An exposed β-strand poses a chemical problem for a binder. Its backbone offers hydrogen bonds, but water already satisfies them, so a partner must replace those bonds while fitting its side chains among greasy and charged neighbours. Here such a strand, beside a helix end and some loops, belongs to a peptidase C1A papain C-terminal domain-containing protein from Poales.

The target sequence is: MVPRKNESMLMVAVAQQPVVVYIDSSSSTFQFYSGDGIYDGPCGVKLDHVVTIVGYGESRGKKYWIAKNSWGKSWGDNGYIYLAKDVRKKSGICGLAIHGYYPII

The starting design, a minibinder of 81 residues, is: LKLSYLEKIYEEIKGSEVIDEVIFMFEDDSAVMTVYKENGEKIVIRAFDEGNETVYELEYKGKVERVTQSEAIAIIKKLLQ

Predicted starting complex, target first:
Amino acid sequence: MVPRKNESMLMVAVAQQPVVVYIDSSSSTFQFYSGDGIYDGPCGVKLDHVVTIVGYGESRGKKYWIAKNSWGKSWGDNGYIYLAKDVRKKSGICGLAIHGYYPII
Amino acid sequence: LKLSYLEKIYEEIKGSEVIDEVIFMFEDDSAVMTVYKENGEKIVIRAFDEGNETVYELEYKGKVERVTQSEAIAIIKKLLQ
Repeated sequence: MVPRKNESMLMVAVAQQPVVVYIDSSSSTFQFYSGDGIYDGPCGVKLDHVVTIVGYGESRGKKYWIAKNSWGKSWGDNGYIYLAKDVRKKSGICGLAIHGYYPII
Repeated sequence: LKLSYLEKIYEEIKGSEVIDEVIFMFEDDSAVMTVYKENGEKIVIRAFDEGNETVYELEYKGKVERVTQSEAIAIIKKLLQ
């Protein structure tokens, strides 16, 4: 289990292995995400969907998570979404820092 | 295999003004760091577990070279000049 509402601790976990997180995917903007840049909302914290964080990056001072979605390769950037990272809300963008875990293997 | 192995390399180079973007991600059985230069060129460092050791490959302009962690740092610093 990843400590709740702490993107720094989420980063520690992601640096060691992919992490499954719950997010709020209810916004039409999220559902129609085309892979064009970093998604920074709109979204709340109604955790209704699961994605897997497989990495992170930084471009021109903007930090982001790299998450694999389950809606096929035609959604987002070949099935991936870039989610704003280290935002002011402790819950993270779309609530991604609220409930995370990694598979037991 | 961890992204943190690649972050150790990045800590030594991250002050460079020519770096436009850095990406760390897991791909299949490897960890990958991609460094994009402002001119659009990219440097790719892949880390793999082979037995009890982590090994690295550096790719630049289509050429792939097996390197140690120290060699990767040195080569990347040259490429960022």

All structures and outcomes here are in silico predictions, and none is a measurement of binding.

The binder's first strand, from Asp20 to Phe26, pairs with the target's backbone between Arg60 and Val54. Its first helix lies against the target's Ala15, Gln16 and Tyr56. Each variant adds mutations to the best design so far, the incumbent, and is compared with it.

The first variant carries E21L and I23R on the binder's strand. Glu21 rests on the target's Ser59 and hydrogen-bonds to Tyr64, while Ile23 only grazes the surface. The pair is predicted to be harmless, though no gain, and the incumbent stays. Leucine keeps Ser59 but loses the hydrogen bond, and arginine reaches the target's Ile66, so a loss and a gain may cancel.

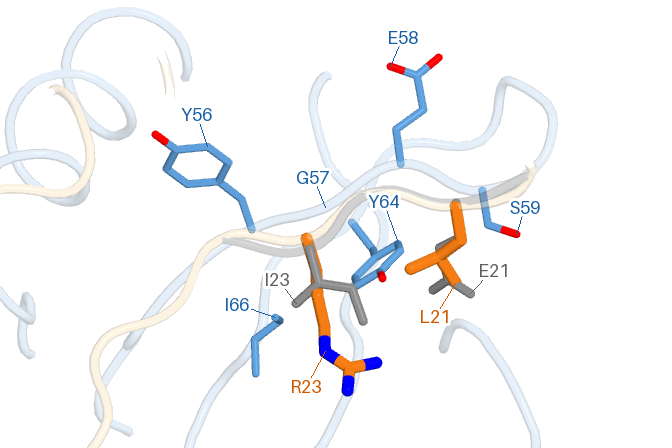
E21L and I23R near the target's Ser59, Tyr64 and Ile66, with old side chains gray, new ones orange and target residues blue. In every panel, a dashed line is a polar contact in that particular model; some don't hold up in repeat predictions, and the text doesn't count them.

Next come I23M and F24V. Ile23 makes only glancing contact, whereas Phe24 bonds to the backbone of the target's Tyr56 and leans on that residue. This variant is predicted to be helpful and becomes the incumbent. Methionine reaches the target's Ile66 and Tyr82, and valine keeps both interactions with Tyr56. A flexible nonpolar chain beside a strand-favoring valine plausibly fits better, though neither can be credited alone.

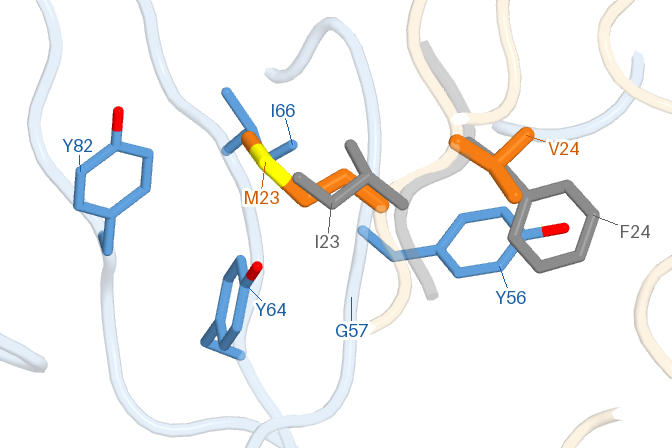
F24V and I23M beside the target's Tyr56, Ile66 and Tyr82.

L1P, K2M, E12R and F26H arrive together. Leu1 brushes the target's Gln16, Lys2 hydrogen-bonds to it, and Glu12 has no lasting partner. Phe26 covers the target's Gln17, Pro18 and Val54 and bonds to the Val54 backbone. The set is predicted to be helpful, and all four are carried forward. Met2 rests on Gln16, while Pro1 and Arg12 make no stable contact. His26 keeps the backbone pairing and adds a hydrogen bond to the backbone of the target's Val14, suggesting that a polar ring suits this spot.

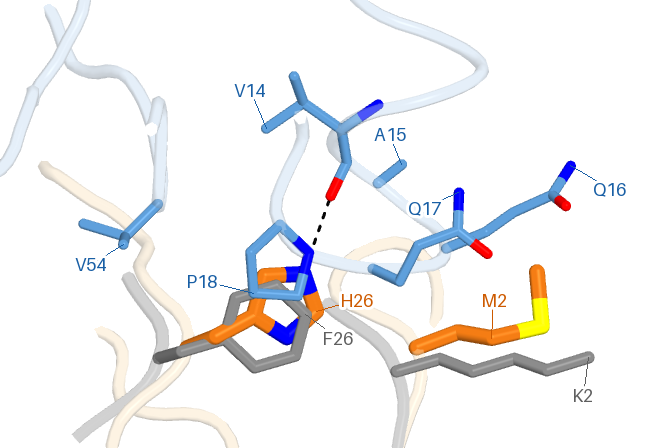
F26H and K2M with the target's Val14, Gln16, Gln17, Pro18 and Val54.

Y10F and V22T remove one hydroxyl and add another. Tyr10, in the helix, skims the target's Glu58, and Val22 pairs with that residue's backbone. The prediction is that they are harmful, so both are dropped. The binder shifts, Thr22 loses the pairing, and the binder's Asp20 loses its salt bridge to the target's Arg60. Because the lost pairing involves main-chain atoms, the effect is probably indirect, through how the strand sits.

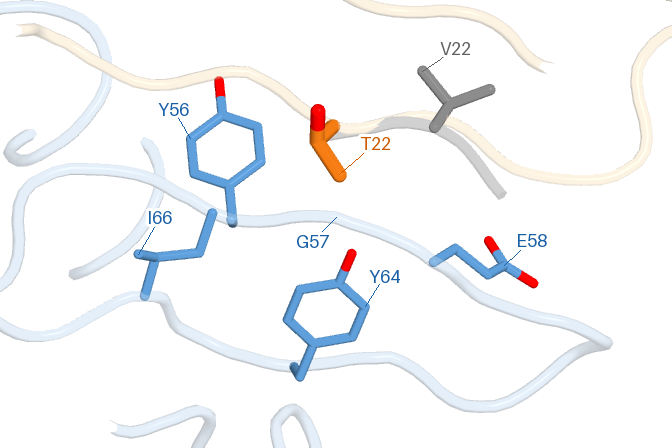
V22T near the target's Tyr56, Gly57, Glu58 and Tyr64.

Another variant combines L3N, D20E and M23Q. Leu3 nestles against the target's Val14, Ala15 and Tyr56, Asp20 holds Arg60, and Met23 lies on Tyr64 and Ile66. These mutations are predicted to be harmful and are discarded. Glu20 keeps the salt bridge and Gln23 hydrogen-bonds to Tyr64, but Asn3 retains only Ala15. Losing leucine's nonpolar cover is a likely cost.

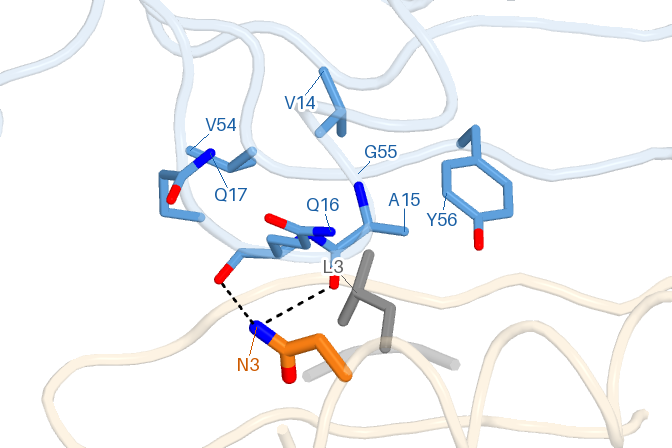
L3N facing the target's Val14, Ala15 and Tyr56.

D20E returns with Y10R and H26L. Tyr10 is at the fringe, Asp20 engages the target's Arg60, and His26 bonds to the backbones of Val14 and Val54. The trio is predicted to be harmless, leaving the incumbent in place. Arg10 stays peripheral, Glu20 preserves the salt bridge, and Leu26 still covers the target's Gln17 and Pro18. Histidine's extra hydrogen bond therefore looks dispensable.

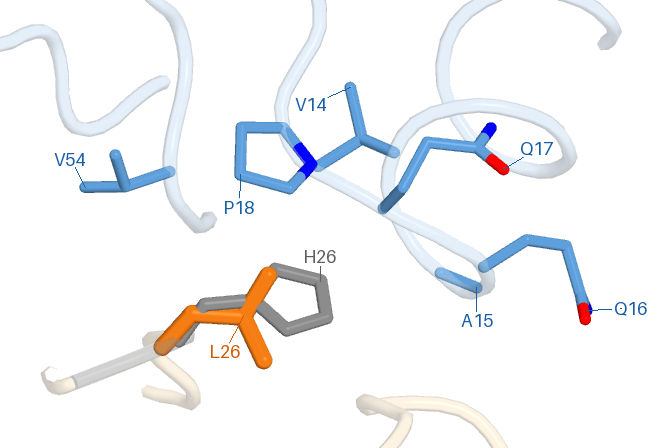
H26L beside the target's Val14, Gln17, Pro18 and Val54.

M2H, L3I and E21K change both helix and strand. Met2 touches the target's Gln16, Leu3 spans Val14, Ala15 and Tyr56, and Glu21 contacts Ser59 and Tyr64. Predicted to be harmful, the variant is set aside. His2 keeps Gln16, but Ile3 loses Val14, Lys21 loses Tyr64, and the backbone bond to the target's Arg60 disappears. Isoleucine's branching may suit the helix less well, and a positive charge near Arg60 may also hurt.

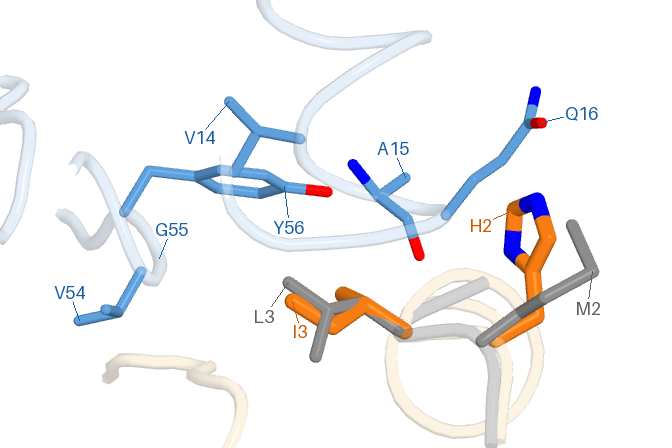
L3I and M2H against the target's Val14, Ala15, Gln16 and Tyr56.

E21L is now paired with V24A. Glu21 hydrogen-bonds to the target's Tyr64, and Val24 meets Tyr56 through both backbone and side chain. The combination is predicted to be very harmful and is rejected. Ala24 keeps the backbone bond but no longer packs against Tyr56, Leu21 loses Tyr64, and the binder's Asp20 loses its backbone bond to Arg60. E21L was tolerated earlier, which casts suspicion on the small alanine, although the background has since changed.

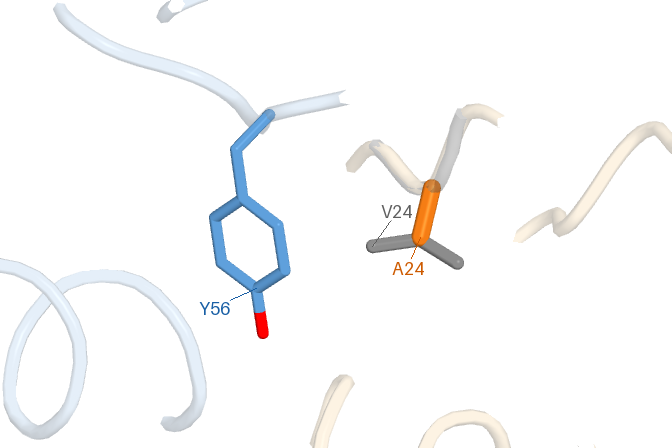
V24A next to the target's Tyr56.

D20S and H26E alter the two ends of the pairing. Asp20 forms a salt bridge with the target's Arg60, and His26 sits among Val14, Gln17 and Pro18. They are predicted to be harmless, and the incumbent stands. Both new residues keep their backbone bonds, though Glu26 loses Val14 and Gln17. The binder's Glu38 takes over the salt bridge, which may be why serine is tolerated.

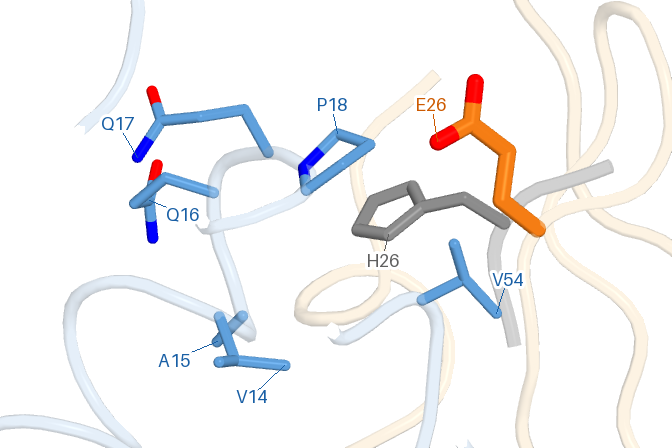
H26E near the target's Val14, Gln17, Pro18 and Val54.

M2L and M23S replace two methionines, one on the target's Gln16 and the other on Tyr64 and Ile66. Again the prediction is a harmless change, and nothing is adopted. Leu2 loses Gln16 as the binder's Pro1 picks it up, and Ser23 makes only faint contact. Methionine's packing at position 23 thus seems less essential than its arrival suggested.

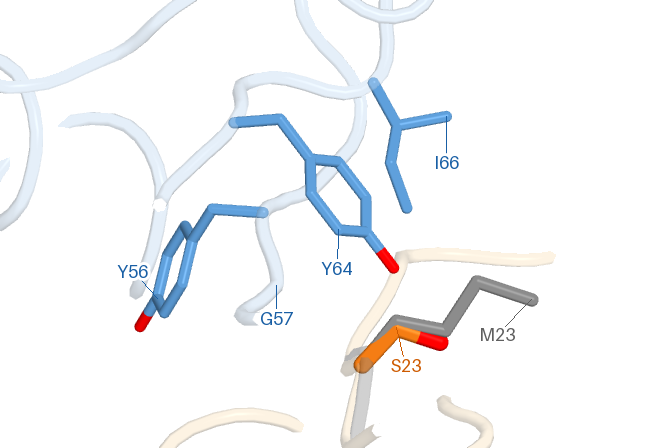
M23S with the target's Tyr56, Gly57, Tyr64 and Ile66.

V22A and V24R replace the valines that pair with the backbones of the target's Glu58 and Tyr56. The variant is predicted to be harmless but does not displace the incumbent. Both pairings vanish, as does the binder's Asp20 salt bridge. Arg24 instead lies on the target's Ile66 and Tyr80 and hydrogen-bonds to the latter, so its long chain and polar tip may compensate.

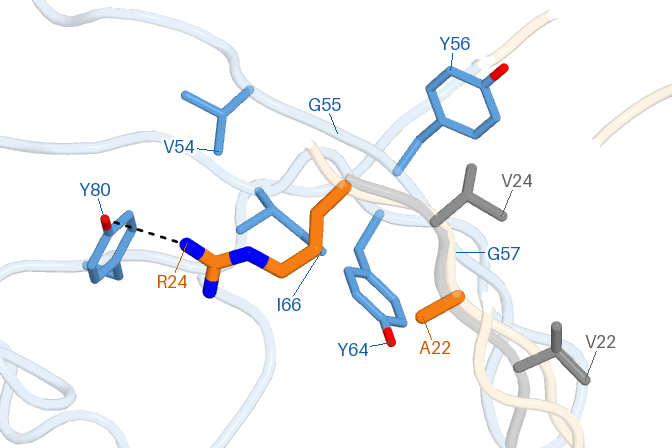
V24R and V22A among the target's Tyr56, Ile66 and Tyr80.

E7A, V18A and Y36K follow. Glu7, in the helix, touches and hydrogen-bonds to the target's Tyr56, while the binder's Val18 and Tyr36, in a loop and the second strand, have no regular partner. This set is predicted to be helpful and forms the new incumbent. Ala7 scarcely reaches Tyr56, and the other two remain off the interface. The binder's Ser4 replaces Leu3 in bonding to the backbone of the target's Ala15. The helix may settle better, but the contacts do not clearly explain the gain.

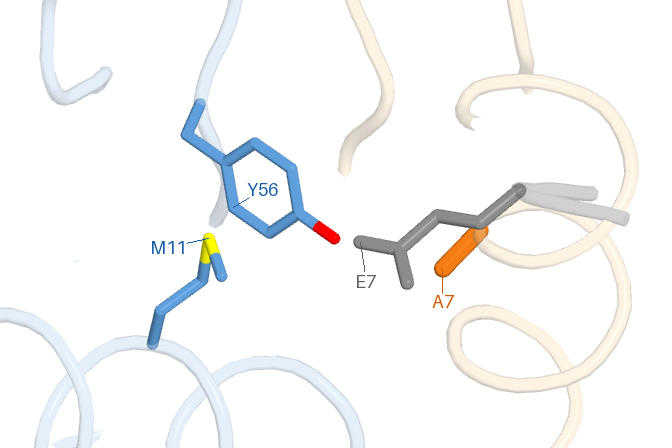
E7A near the target's Met11 and Tyr56.

L3H, S4E and Y10R all fall in the helix. Leu3 rests on the target's Ala15 and Tyr56, Ser4 bonds to Ala15, and Tyr10 now leans on Tyr56. Together they are predicted to be strongly harmful and are not kept. His3 retains its neighbours, Glu4 hydrogen-bonds to the target's Gln16, and Arg10 forms a salt bridge with Glu58. However, neither Arg10 nor the binder's Val24 packs on Tyr56, suggesting that new polar bonds do not repay lost cover there.

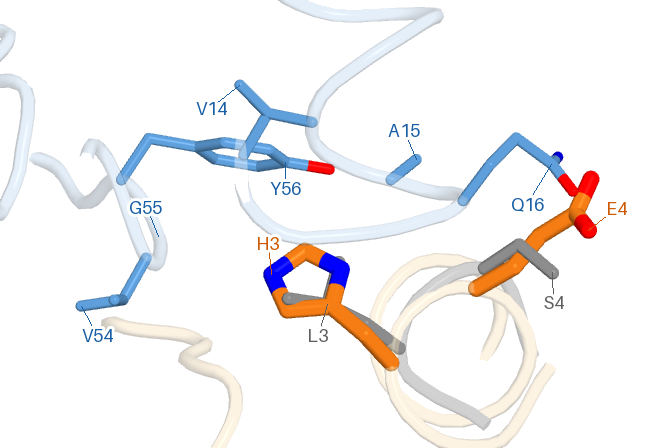
L3H and S4E beside the target's Ala15, Gln16 and Tyr56.

The next mutations are P1K, K14E, E21D and M25E. Pro1 touches the target's Gln16, Lys14 sits in a loop near Glu58, Glu21 bonds to Tyr64, and Met25 covers Val54, Ile66 and Tyr80. The variant is predicted to be harmful, so the incumbent remains. Lys1 bonds to the Gln16 backbone and Asp21 keeps its hydrogen bond. Glu25, though, largely leaves the nonpolar patch, and the binder's Glu14 brings a like charge close to Glu58. Either could account for the decline.

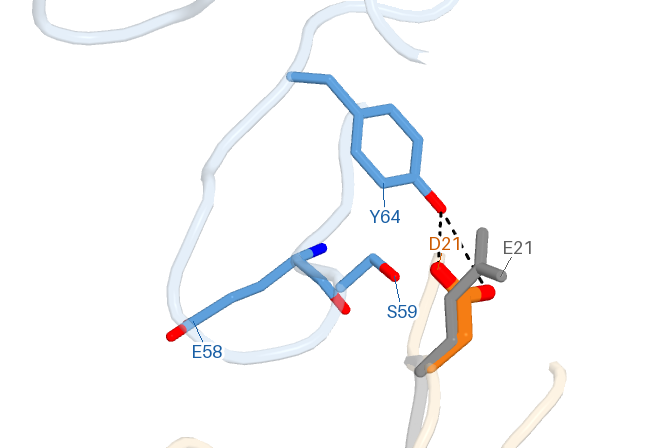
E21D with the target's Glu58, Ser59 and Tyr64.

E21M, M23L and M25L change alternating strand residues, which contact the target's Ser59 and Tyr64, its Ile66, and the patch around Val54, respectively. This is predicted to be severely harmful and is discarded. The binder shifts, and the new residues take over backbone bonds to the target's Glu58, Tyr56 and Val54 that previously belonged to positions 22, 24 and 26. The strand appears to have slipped by one residue, giving up its earlier side-chain fit.

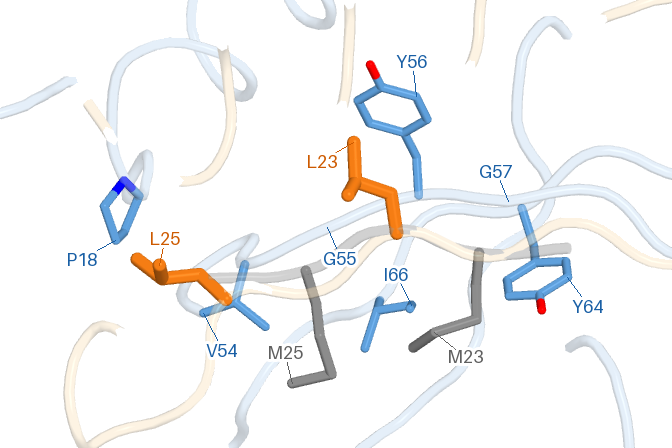
M23L and M25L along the target's Pro18, Val54, Tyr56 and Ile66.

E21M recurs with M23I and H26E. Glu21 bonds to the target's Tyr64, Met23 touches Ile66, and His26 pairs with Val54. The prediction is harmful, and the incumbent holds. Met21 and Ile23 show the same slipped pairing, Glu26 leaves the target, and the binder's Asp20 releases Arg60. Both slipped variants share Met21 and a branched nonpolar residue at 23, hinting that this combination favors the other alignment.

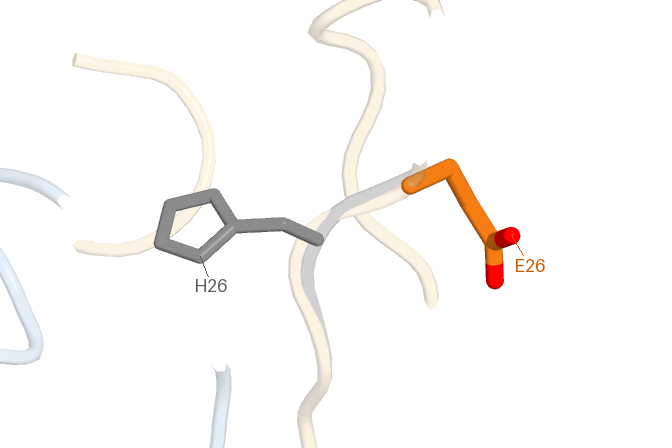
H26E with the old binder laid onto the new pose, where no target residue is close enough to be drawn.

D20Q, E21W, M23Y and V24Y enlarge four strand residues. Asp20 holds the target's Arg60, Glu21 bonds to Tyr64, Met23 meets Ile66, and Val24 rests on Tyr56. The variant is predicted to be very harmful and is rejected. The tyrosines keep their partners, but Gln20 loses its backbone bond and salt bridge, Trp21 loses Tyr64, and the binder's Ser4 leaves the target's Ala15. The added bulk may crowd the interface without improving its fit.

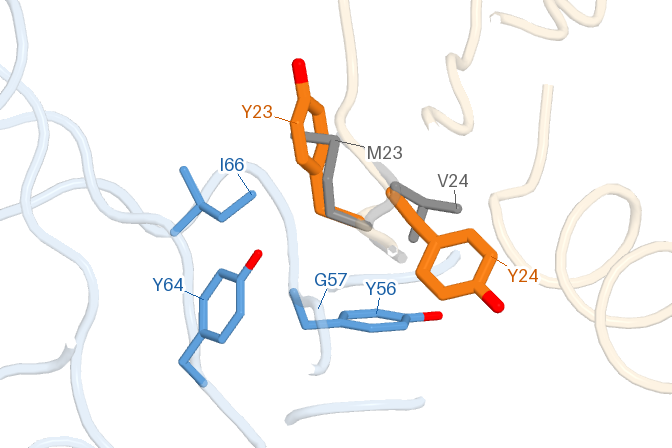
V24Y and M23Y against the target's Tyr56, Tyr64 and Ile66.

The best design overall carries L1P, K2M, E7A, E12R, V18A, I23M, F24V, F26H and Y36K. It is predicted to bind far better than the start, with a confidently modelled interface.

Its sequence is: PMLSYLAKIYERIKGSEAIDEVMVMHEDDSAVMTVKKENGEKIVIRAFDEGNETVYELEYKGKVERVTQSEAIAIIKKLLQ

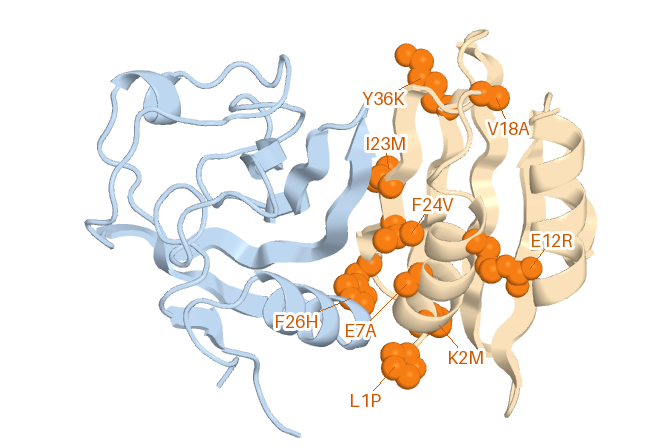
The final complex, with the target pale blue, the binder pale orange and side chains that differ from the start as orange spheres.

For this target, the predictions favor a binder strand whose positions 20, 22, 24 and 26 pair with the backbones of the target's Arg60, Glu58, Tyr56 and Val54. They favor nonpolar cover for Tyr56 from the binder's Leu3, Tyr10 and Val24, with Ser4 holding the helix against the target's Ala15. Methionine at 25 suits the patch formed by the target's Val54, Ile66 and Tyr80, and glutamate at 21 supplies a hydrogen bond to Tyr64. Methionine at 23 and histidine at 26 belong to the favored design, but both positions tolerate some alternatives. So does position 20, where each tolerated replacement leaves an acid paired with the target's Arg60.

Since mutations came in groups, the warnings are inferences. The predictions disfavor replacing the binder's Leu3, shrinking position 24 to alanine, placing acids on the nonpolar patch or near the target's Glu58, loading the strand with large aromatics, and adding nonpolar combinations that let it slip out of register.